The target is a bacterial glutamate 5-kinase.

Target sequence: MPRRLRLKNRKRWIFGAPPAGEITVDEGATAAILERGSSLLPKGIKSVTGNFSRGEVIRICNLEGRDIAHGVSRYNSDALRRIAGHHSQEIDAILGYEYGPVAVHRDDMITR

Starting binder sequence: MSLEEIKEDIVEEIEDYMDDLAEDLIDQGEFDPNNPKDVKQFYKDTEIKLKEVIRDYFGEEPTPEQRKVIKEIWKAFDAYHLKVVKRLKKEAQ

Backbone model:
Amino acid sequence: MPRRLRLKNRKRWIFGAPPAGEITVDEGATAAILERGSSLLPKGIKSVTGNFSRGEVIRICNLEGRDIAHGVSRYNSDALRRIAGHHSQEIDAILGYEYGPVAVHRDDMITR
Amino acid sequence: MSLEEIKEDIVEEIEDYMDDLAEDLIDQGEFDPNNPKDVKQFYKDTEIKLKEVIRDYFGEEPTPEQRKVIKEIWKAFDAYHLKVVKRLKKEAQ
Repeated sequence: MPRRLRLKNRKRWIFGAPPAGEITVDEGATAAILERGSSLLPKGIKSVTGNFSRGEVIRICNLEGRDIAHGVSRYNSDALRRIAGHHSQEIDAILGYEYGPVAVHRDDMITR
Repeated sequence: MSLEEIKEDIVEEIEDYMDDLAEDLIDQGEFDPNNPKDVKQFYKDTEIKLKEVIRDYFGEEPTPEQRKVIKEIWKAFDAYHLKVVKRLKKEAQ
């Protein structure tokens, strides 16, 4: 199956899933997501609402509370709270483990 | 799906992931391709992803035939990582 079809199917699934929680991101992360289609990195996270596990769909909001994207979280909600605002290279030092440098990858995200 | 088709899918997925991740990290100020520590971390980050993708396709107990394909995938991954880092160093000049 071609990559474009796999990504299209994955994004369709994300669009239909009810969010398990919410991540609020700063202005830089908002612009990166909406204008450049970038992944969300921990340093762009301002706050995390709700309790969710790695692999759940979450809502991404700007500082004004507007829903800008939905995506699959690479870390559980408690982990995200601990790494929020930090450089991605600090993840392992903060958590004692890592699942890579992104909080939500661009391929697992759909902008609203 | 044949093993050859699976190999092609995995290689394409990880190469695309690697390109996208490098772009994300550079754009957001988290990767200097001229810094060997950052290059090592970039390899580690993409290695983590490839391990996940391989596990998703082949599970935890691949057959001998599947293990041969997995070795070919890692060879392609290592080659692509060198190619990407070389390109990024050139672009950073």

All structures here are computed, and each outcome is a predicted shift in binding rather than a measurement.

## Trial 1

The binder changes Leu25→Arg and Glu30→Ile together give a large predicted loss. In the parent, Leu25 on the first helix rests against target Leu41. Glu30, in the following loop, lies against target Leu41, Lys43, His87 and Ser88, and hydrogen bonds to Ser88's side chain and backbone. The variant has no reliable pose. Either burying a charge or removing those hydrogen bonds could be responsible.

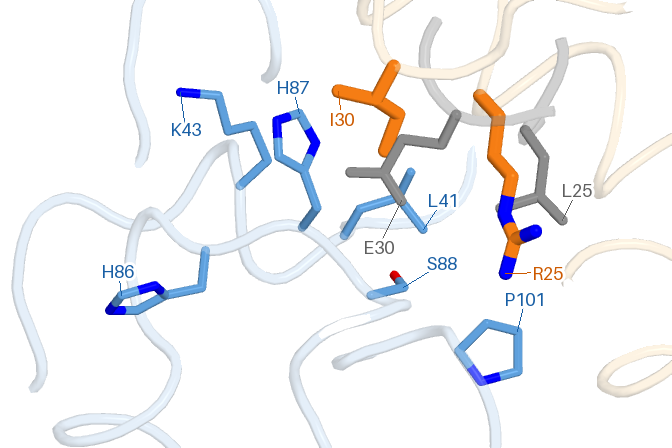
Leu25→Arg and Glu30→Ile near target Leu41, Lys43, His87 and Ser88, with old side chains gray, new ones orange and target residues blue. The close-ups each come from a single predicted structure, whose polar contacts are dashed; the text counts only contacts that most of the models share.

## Trial 2

With Asp27→Gly, predicted binding is stronger, and this design becomes the parent. The first-helix aspartate forms a salt bridge with target Arg36, which glycine only grazes. Binder Asp24 also loses contact with target Ser38, while binder Lys44 gains a salt bridge to target Asp92. A small repositioning may help, but the local contacts do not explain the gain.

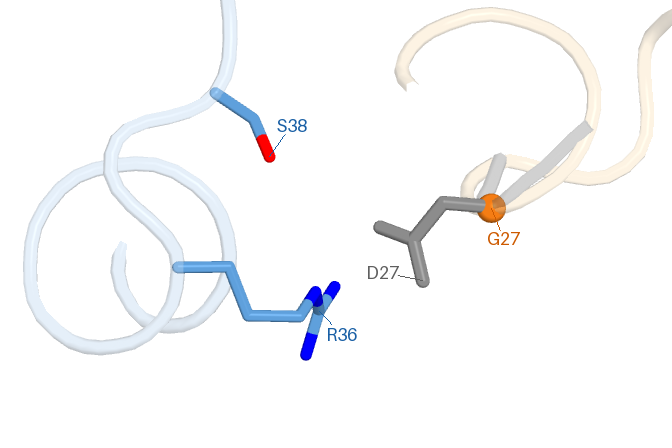
Asp27→Gly beside target Arg36 and Ser38.

## Trial 3

Glu30→Tyr makes predicted binding much weaker. No dependable pose replaces the glutamate's fit around target Ser88. Made alone, this change shows that the loop position is sensitive: a bulky, neutral ring probably cannot reproduce the carboxylate's hydrogen bonds in the same space.

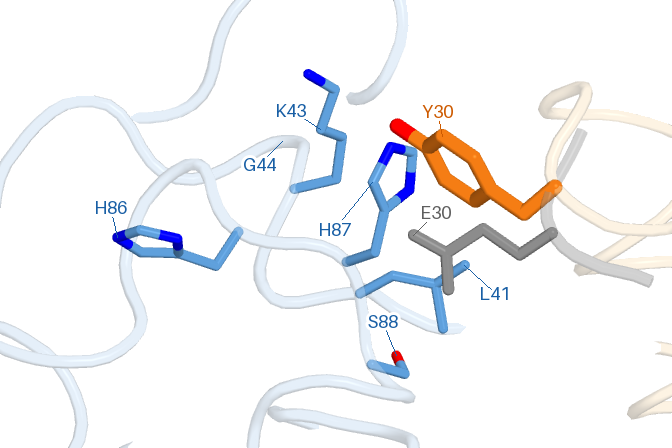
Glu30→Tyr among target Leu41, Lys43, His87 and Ser88.

## Trial 4

A large predicted loss follows Gln41→Gly and Glu52→Lys, both on the second helix. In the parent, Gln41 touches target Gln89, and Glu52 pairs with target Arg54 and Arg74. The variant cannot be placed with confidence. A lysine facing two arginines is a plausible cause, though glycine also removes packing and may loosen the helix.

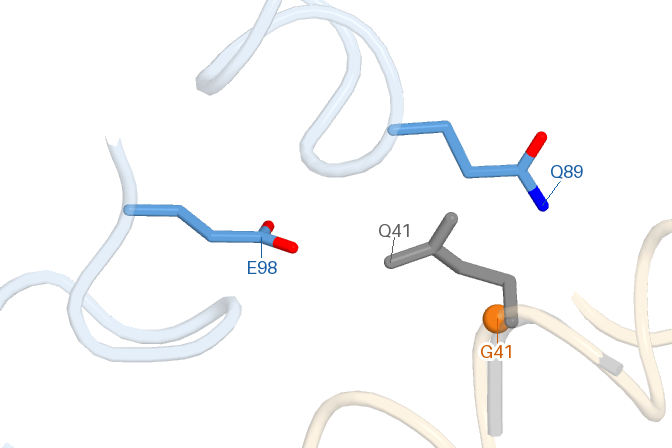
Gln41→Gly near target Gln89 and Glu98, with the variant laid onto the parent's pose.

## Trial 5

Asp45→Ser and Lys49→Met bring a predicted gain, and both are carried forward. These second-helix residues face like charges in the parent, Asp45 near target Glu98 and Lys49 near target Arg74. Serine keeps the contact with target Pro101, methionine just brushes Arg74, and binder Glu13 gains a salt bridge to target Arg4. Relief of repulsion is the likely benefit, though neither change is tested alone.

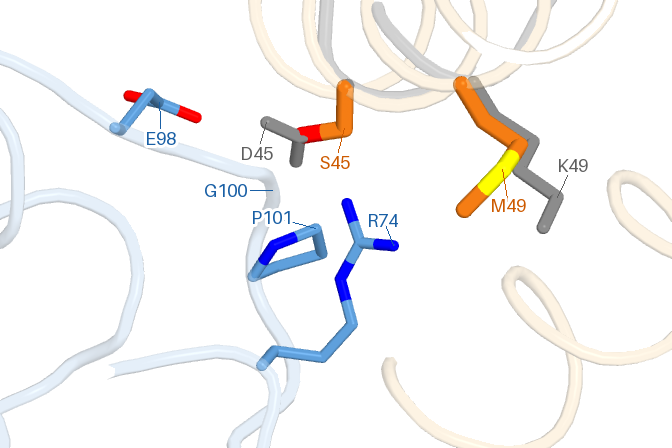
Asp45→Ser and Lys49→Met near target Arg74, Glu98 and Pro101.

## Trial 6

Leu82→Lys leaves predicted binding about the same, and the parent stays. Neither side chain at this third-helix position makes lasting contact with the target.

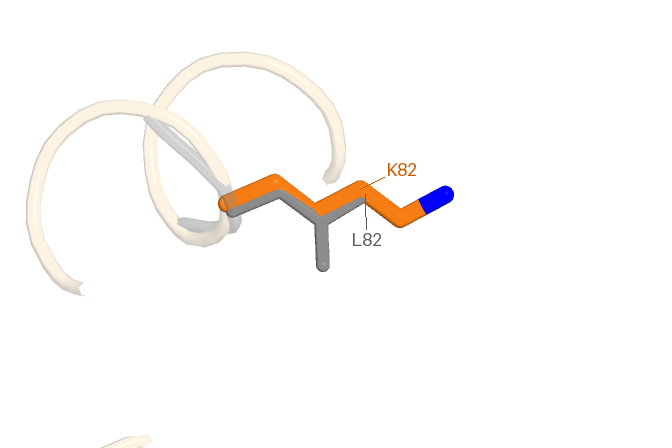
Leu82→Lys, with no target residue close enough to draw.

## Trial 7

Predicted binding hardly moves with Glu60→Met, which is not kept. Both versions of this loop residue stay clear of the target, and a new contact between binder Glu13 and target Arg6 brings no evident benefit.

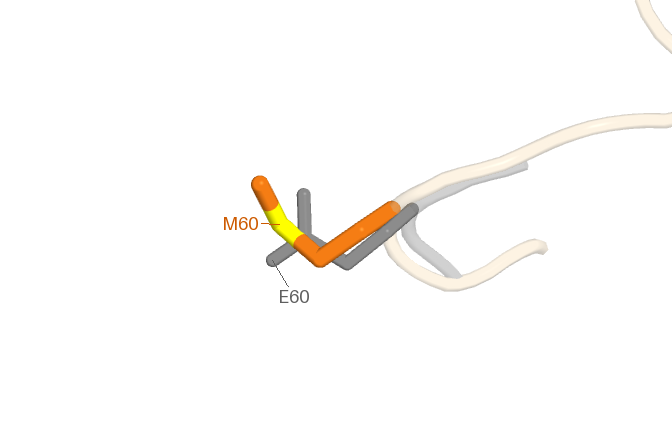
Glu60→Met, with no target residue within drawing range.

## Trial 8

For Lys44→Tyr, predicted binding is weaker. The second-helix lysine forms a salt bridge with target Asp92, whereas tyrosine only skims target Glu98. This acidic patch appears to prefer a positive charge to an aromatic ring.

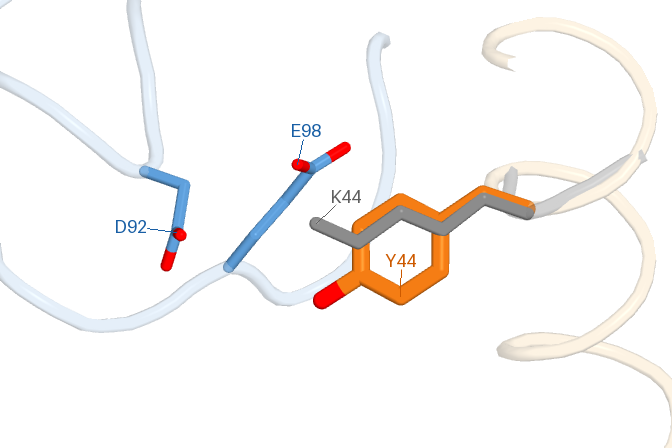
Lys44→Tyr beside target Asp92 and Glu98.

## Trial 9

Together, Asp20→Asn and Gln41→Phe strengthen predicted binding, giving the next parent. On the first helix, asparagine still lies against target Arg106, giving up a salt bridge to it but also ending the repulsion from target Asp107. Phenylalanine extends position 41's contact from target Gln89 to Ser88 and Pro101 as well, and binder Lys44 now rests on target Glu98. Broader packing and better charge balance may both contribute.

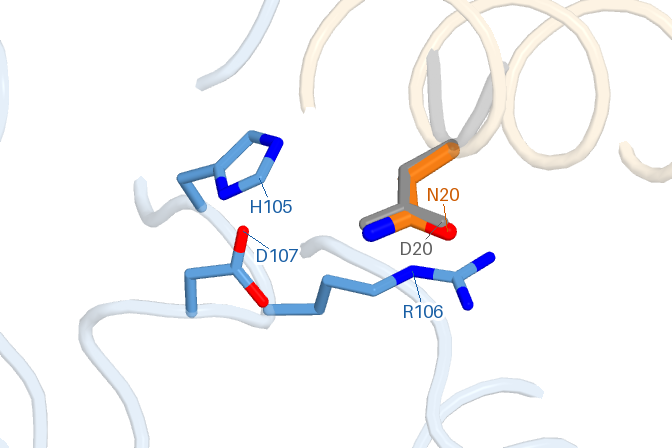
Asp20→Asn near target His105, Arg106 and Asp107.

## Trial 10

Asp9→Glu and Asp56→Glu make little difference to predicted binding, and neither is kept. Position 9, on the first helix, has no persistent target contact either way. On the second helix, Asp56 pairs with target Arg4, and the longer glutamate also reaches target Arg3. The extra salt bridge may be worth little because it involves the target's presumably mobile N-terminus.

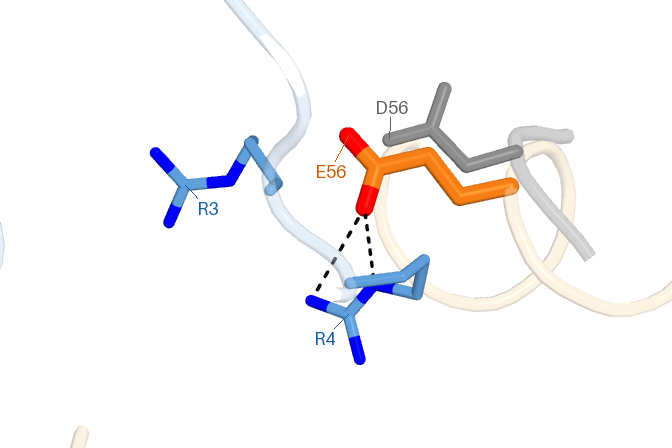
Asp56→Glu beside target Arg3 and Arg4.

## Trial 11

Combining Leu21→Gly with Glu30→Phe causes a large predicted loss, and the pose becomes uncertain. Glycine removes the first-helix side chain that meets target Pro101, while phenylalanine's side chain cannot hydrogen bond to target Ser88. Given the tyrosine result, the ring at position 30 might suffice, so the cost of glycine is unknown.

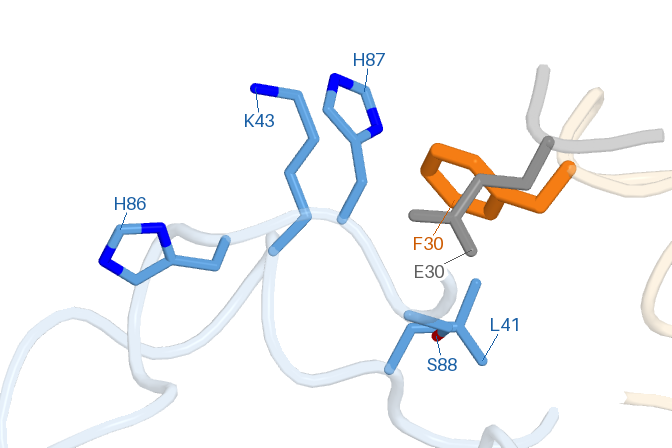
Glu30→Phe among target Leu41, Lys43, His87 and Ser88.

## Trial 12

Predicted binding is essentially level after Met49→Gln and Leu82→Lys, so the parent stands. Methionine lightly touches target Arg4 and Arg74, glutamine only Arg74, and position 82 again has no steady contact. Binder Glu13 picks up a contact with target Arg3. Position 49 seems to accept either neutral side chain, consistent with charge removal helping in trial 5.

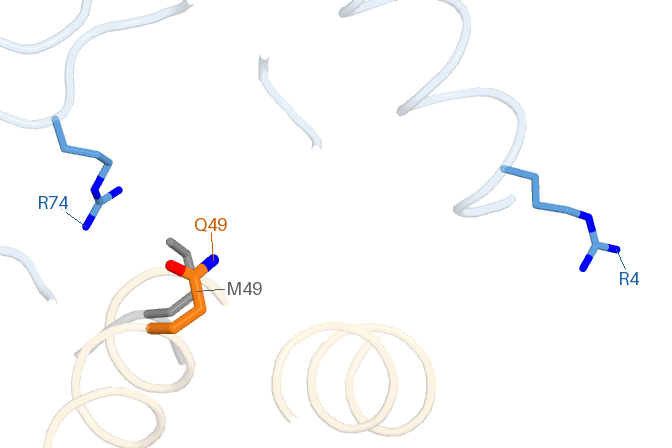
Met49→Gln near target Arg4 and Arg74.

## Trial 13

Asp24→Glu weakens predicted binding. The new first-helix residue keeps the hydrogen bonds to target Ser39's side chain and backbone, and the salt bridge to target Arg106. Its neighbours fare worse: binder Glu23 loses target Arg106, binder Leu25 loses target Leu41, and binder Gln28 loses its bond to the Ser39 backbone. The extra methylene probably nudges the helix away from the surface.

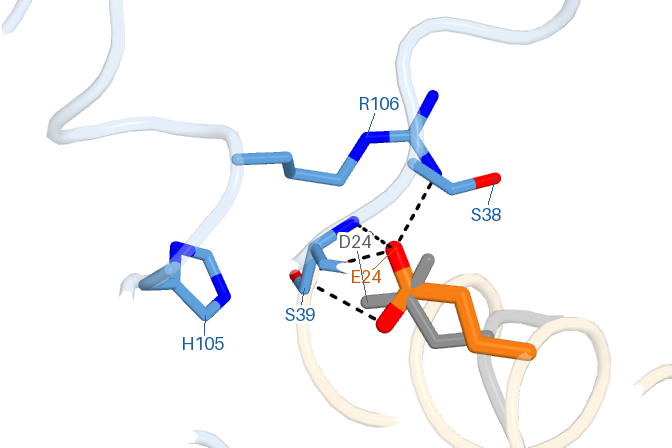
Asp24→Glu between target Ser39 and Arg106.

## Trial 14

With Gln28→Tyr and Ser45→Leu, predicted binding is far weaker. The parent's Gln28, late in the first helix, touches target Leu41 and hydrogen bonds to the target's Ser39 backbone and, through its own backbone, to Lys43. Ser45 sits against target Pro101. No trustworthy pose emerges for the variant, and either larger side chain could be crowding its site.

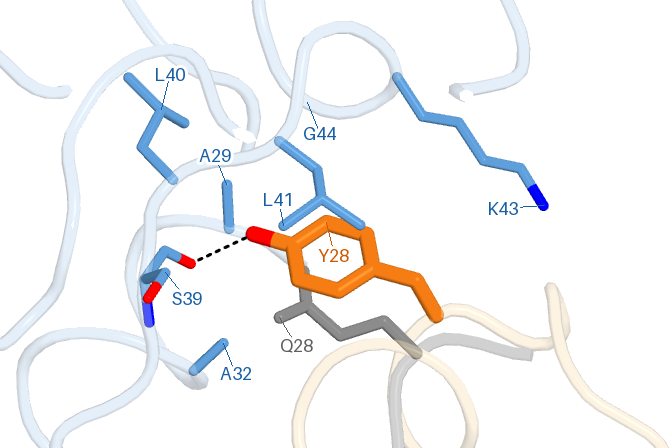
Gln28→Tyr near target Ser39, Leu41 and Lys43.

## Trial 15

The pair Glu13→Asn and Leu21→Phe, both on the first helix, produces a large predicted loss and no well-defined pose. In the parent, Glu13 only glances off target Arg10, while Leu21 sits on target Pro101. A ring too bulky for that spot is the likelier explanation, but the lost negative charge may also matter.

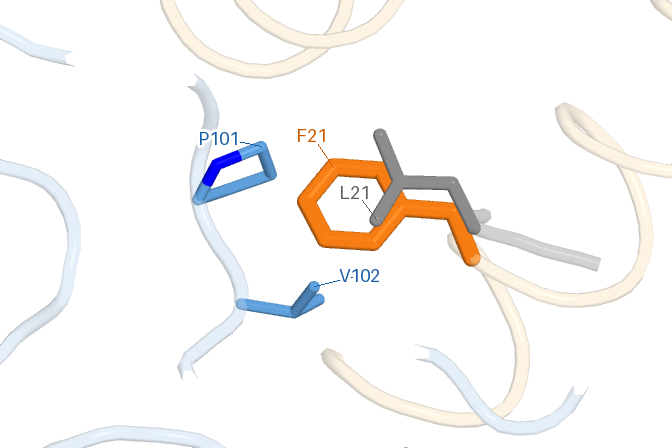
Leu21→Phe beside target Pro101 and Val102.

## Trial 16

Gln28→Asp results in weaker predicted binding. Aspartate retains the contact with target Leu41 and the backbone bond to target Lys43, but loses the hydrogen bond to target Ser39's backbone. Binder Leu25 and Glu30 both slip off Leu41, and Glu30 also leaves Lys43. Glutamine's reach and its amide, which can donate a hydrogen bond, seem to hold this cluster together.

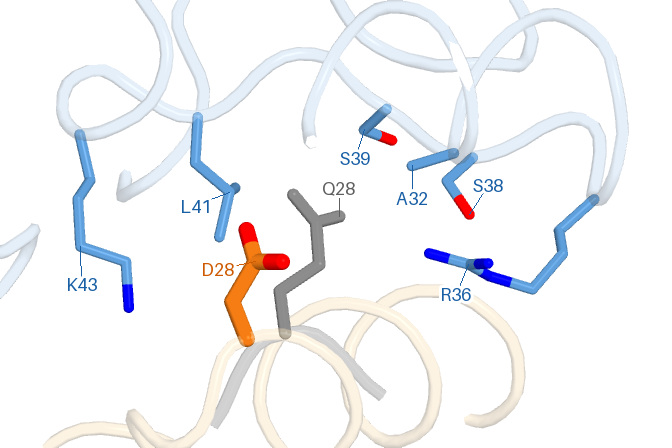
Gln28→Asp near target Ser39, Leu41 and Lys43.

## Trial 17

Leu21→Met with Glu30→Asn gives a large predicted loss. Methionine keeps target Pro101 and adds Val102. Asparagine still touches target Leu41 and His87, bonds to the Ser88 backbone, and makes new hydrogen bonds to His87 and Gln89. However, it loses the bond to Ser88's side chain and the packing against Ser88 and Lys43. The new bonds may not replace glutamate's reach and charge, although methionine could share the blame.

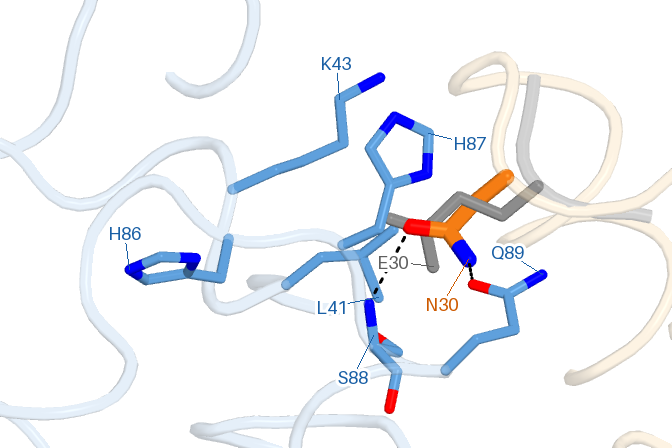
Glu30→Asn among target Leu41, Lys43, His87, Ser88 and Gln89.

## The resulting design

The best design comes from trial 9 and carries Asp20→Asn, Asp27→Gly, Gln41→Phe, Asp45→Ser and Lys49→Met. Its predicted binding is much stronger than the starting binder's, and its interface is modelled with confidence.

Final binder sequence: MSLEEIKEDIVEEIEDYMDNLAEDLIGQGEFDPNNPKDVKFFYKSTEIMLKEVIRDYFGEEPTPEQRKVIKEIWKAFDAYHLKVVKRLKKEAQ

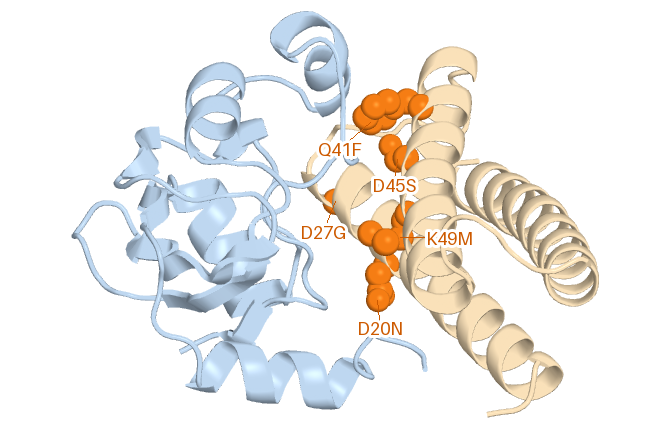
The final complex, with the target pale blue, the binder pale orange and side chains that differ from the start as orange spheres.

## What this target wants

The predictions favor a closely fitted polar cluster on the binder's first helix and following loop: short, acidic Asp24 at target Ser39 and Arg106, the Gln28 amide at the Ser39 backbone, and Glu30 at target Ser88. Every variant replacing one of these loses predicted binding, even with a conservative change. Binder Leu21 and Leu25 supply hydrophobic contact with target Pro101 and Leu41 respectively. They are sensible to retain, though each is altered only alongside another change.

On the second helix, the predictions favor positive Lys44 facing target Asp92 and Glu98. With less certainty, since the changes come in pairs, they favor aromatic Phe41 against target Ser88, Gln89 and Pro101, and acidic Glu52 at target Arg54 and Arg74. Neutral side chains appear to suit binder positions 20, 45 and 49, which otherwise face like charges, with a small one the safer choice at 45.

The things to avoid are like-charge pairs, rings at binder positions 30 and 44, and probably added bulk at 21, 28 and 45. Salt bridges do not all pay: glycine at binder position 27 outperforms an aspartate paired with target Arg36, and an extra bridge to target Arg3 brings no clear predicted gain. Changes at binder positions 9, 60 and 82, away from the interface, leave predicted binding much as it is.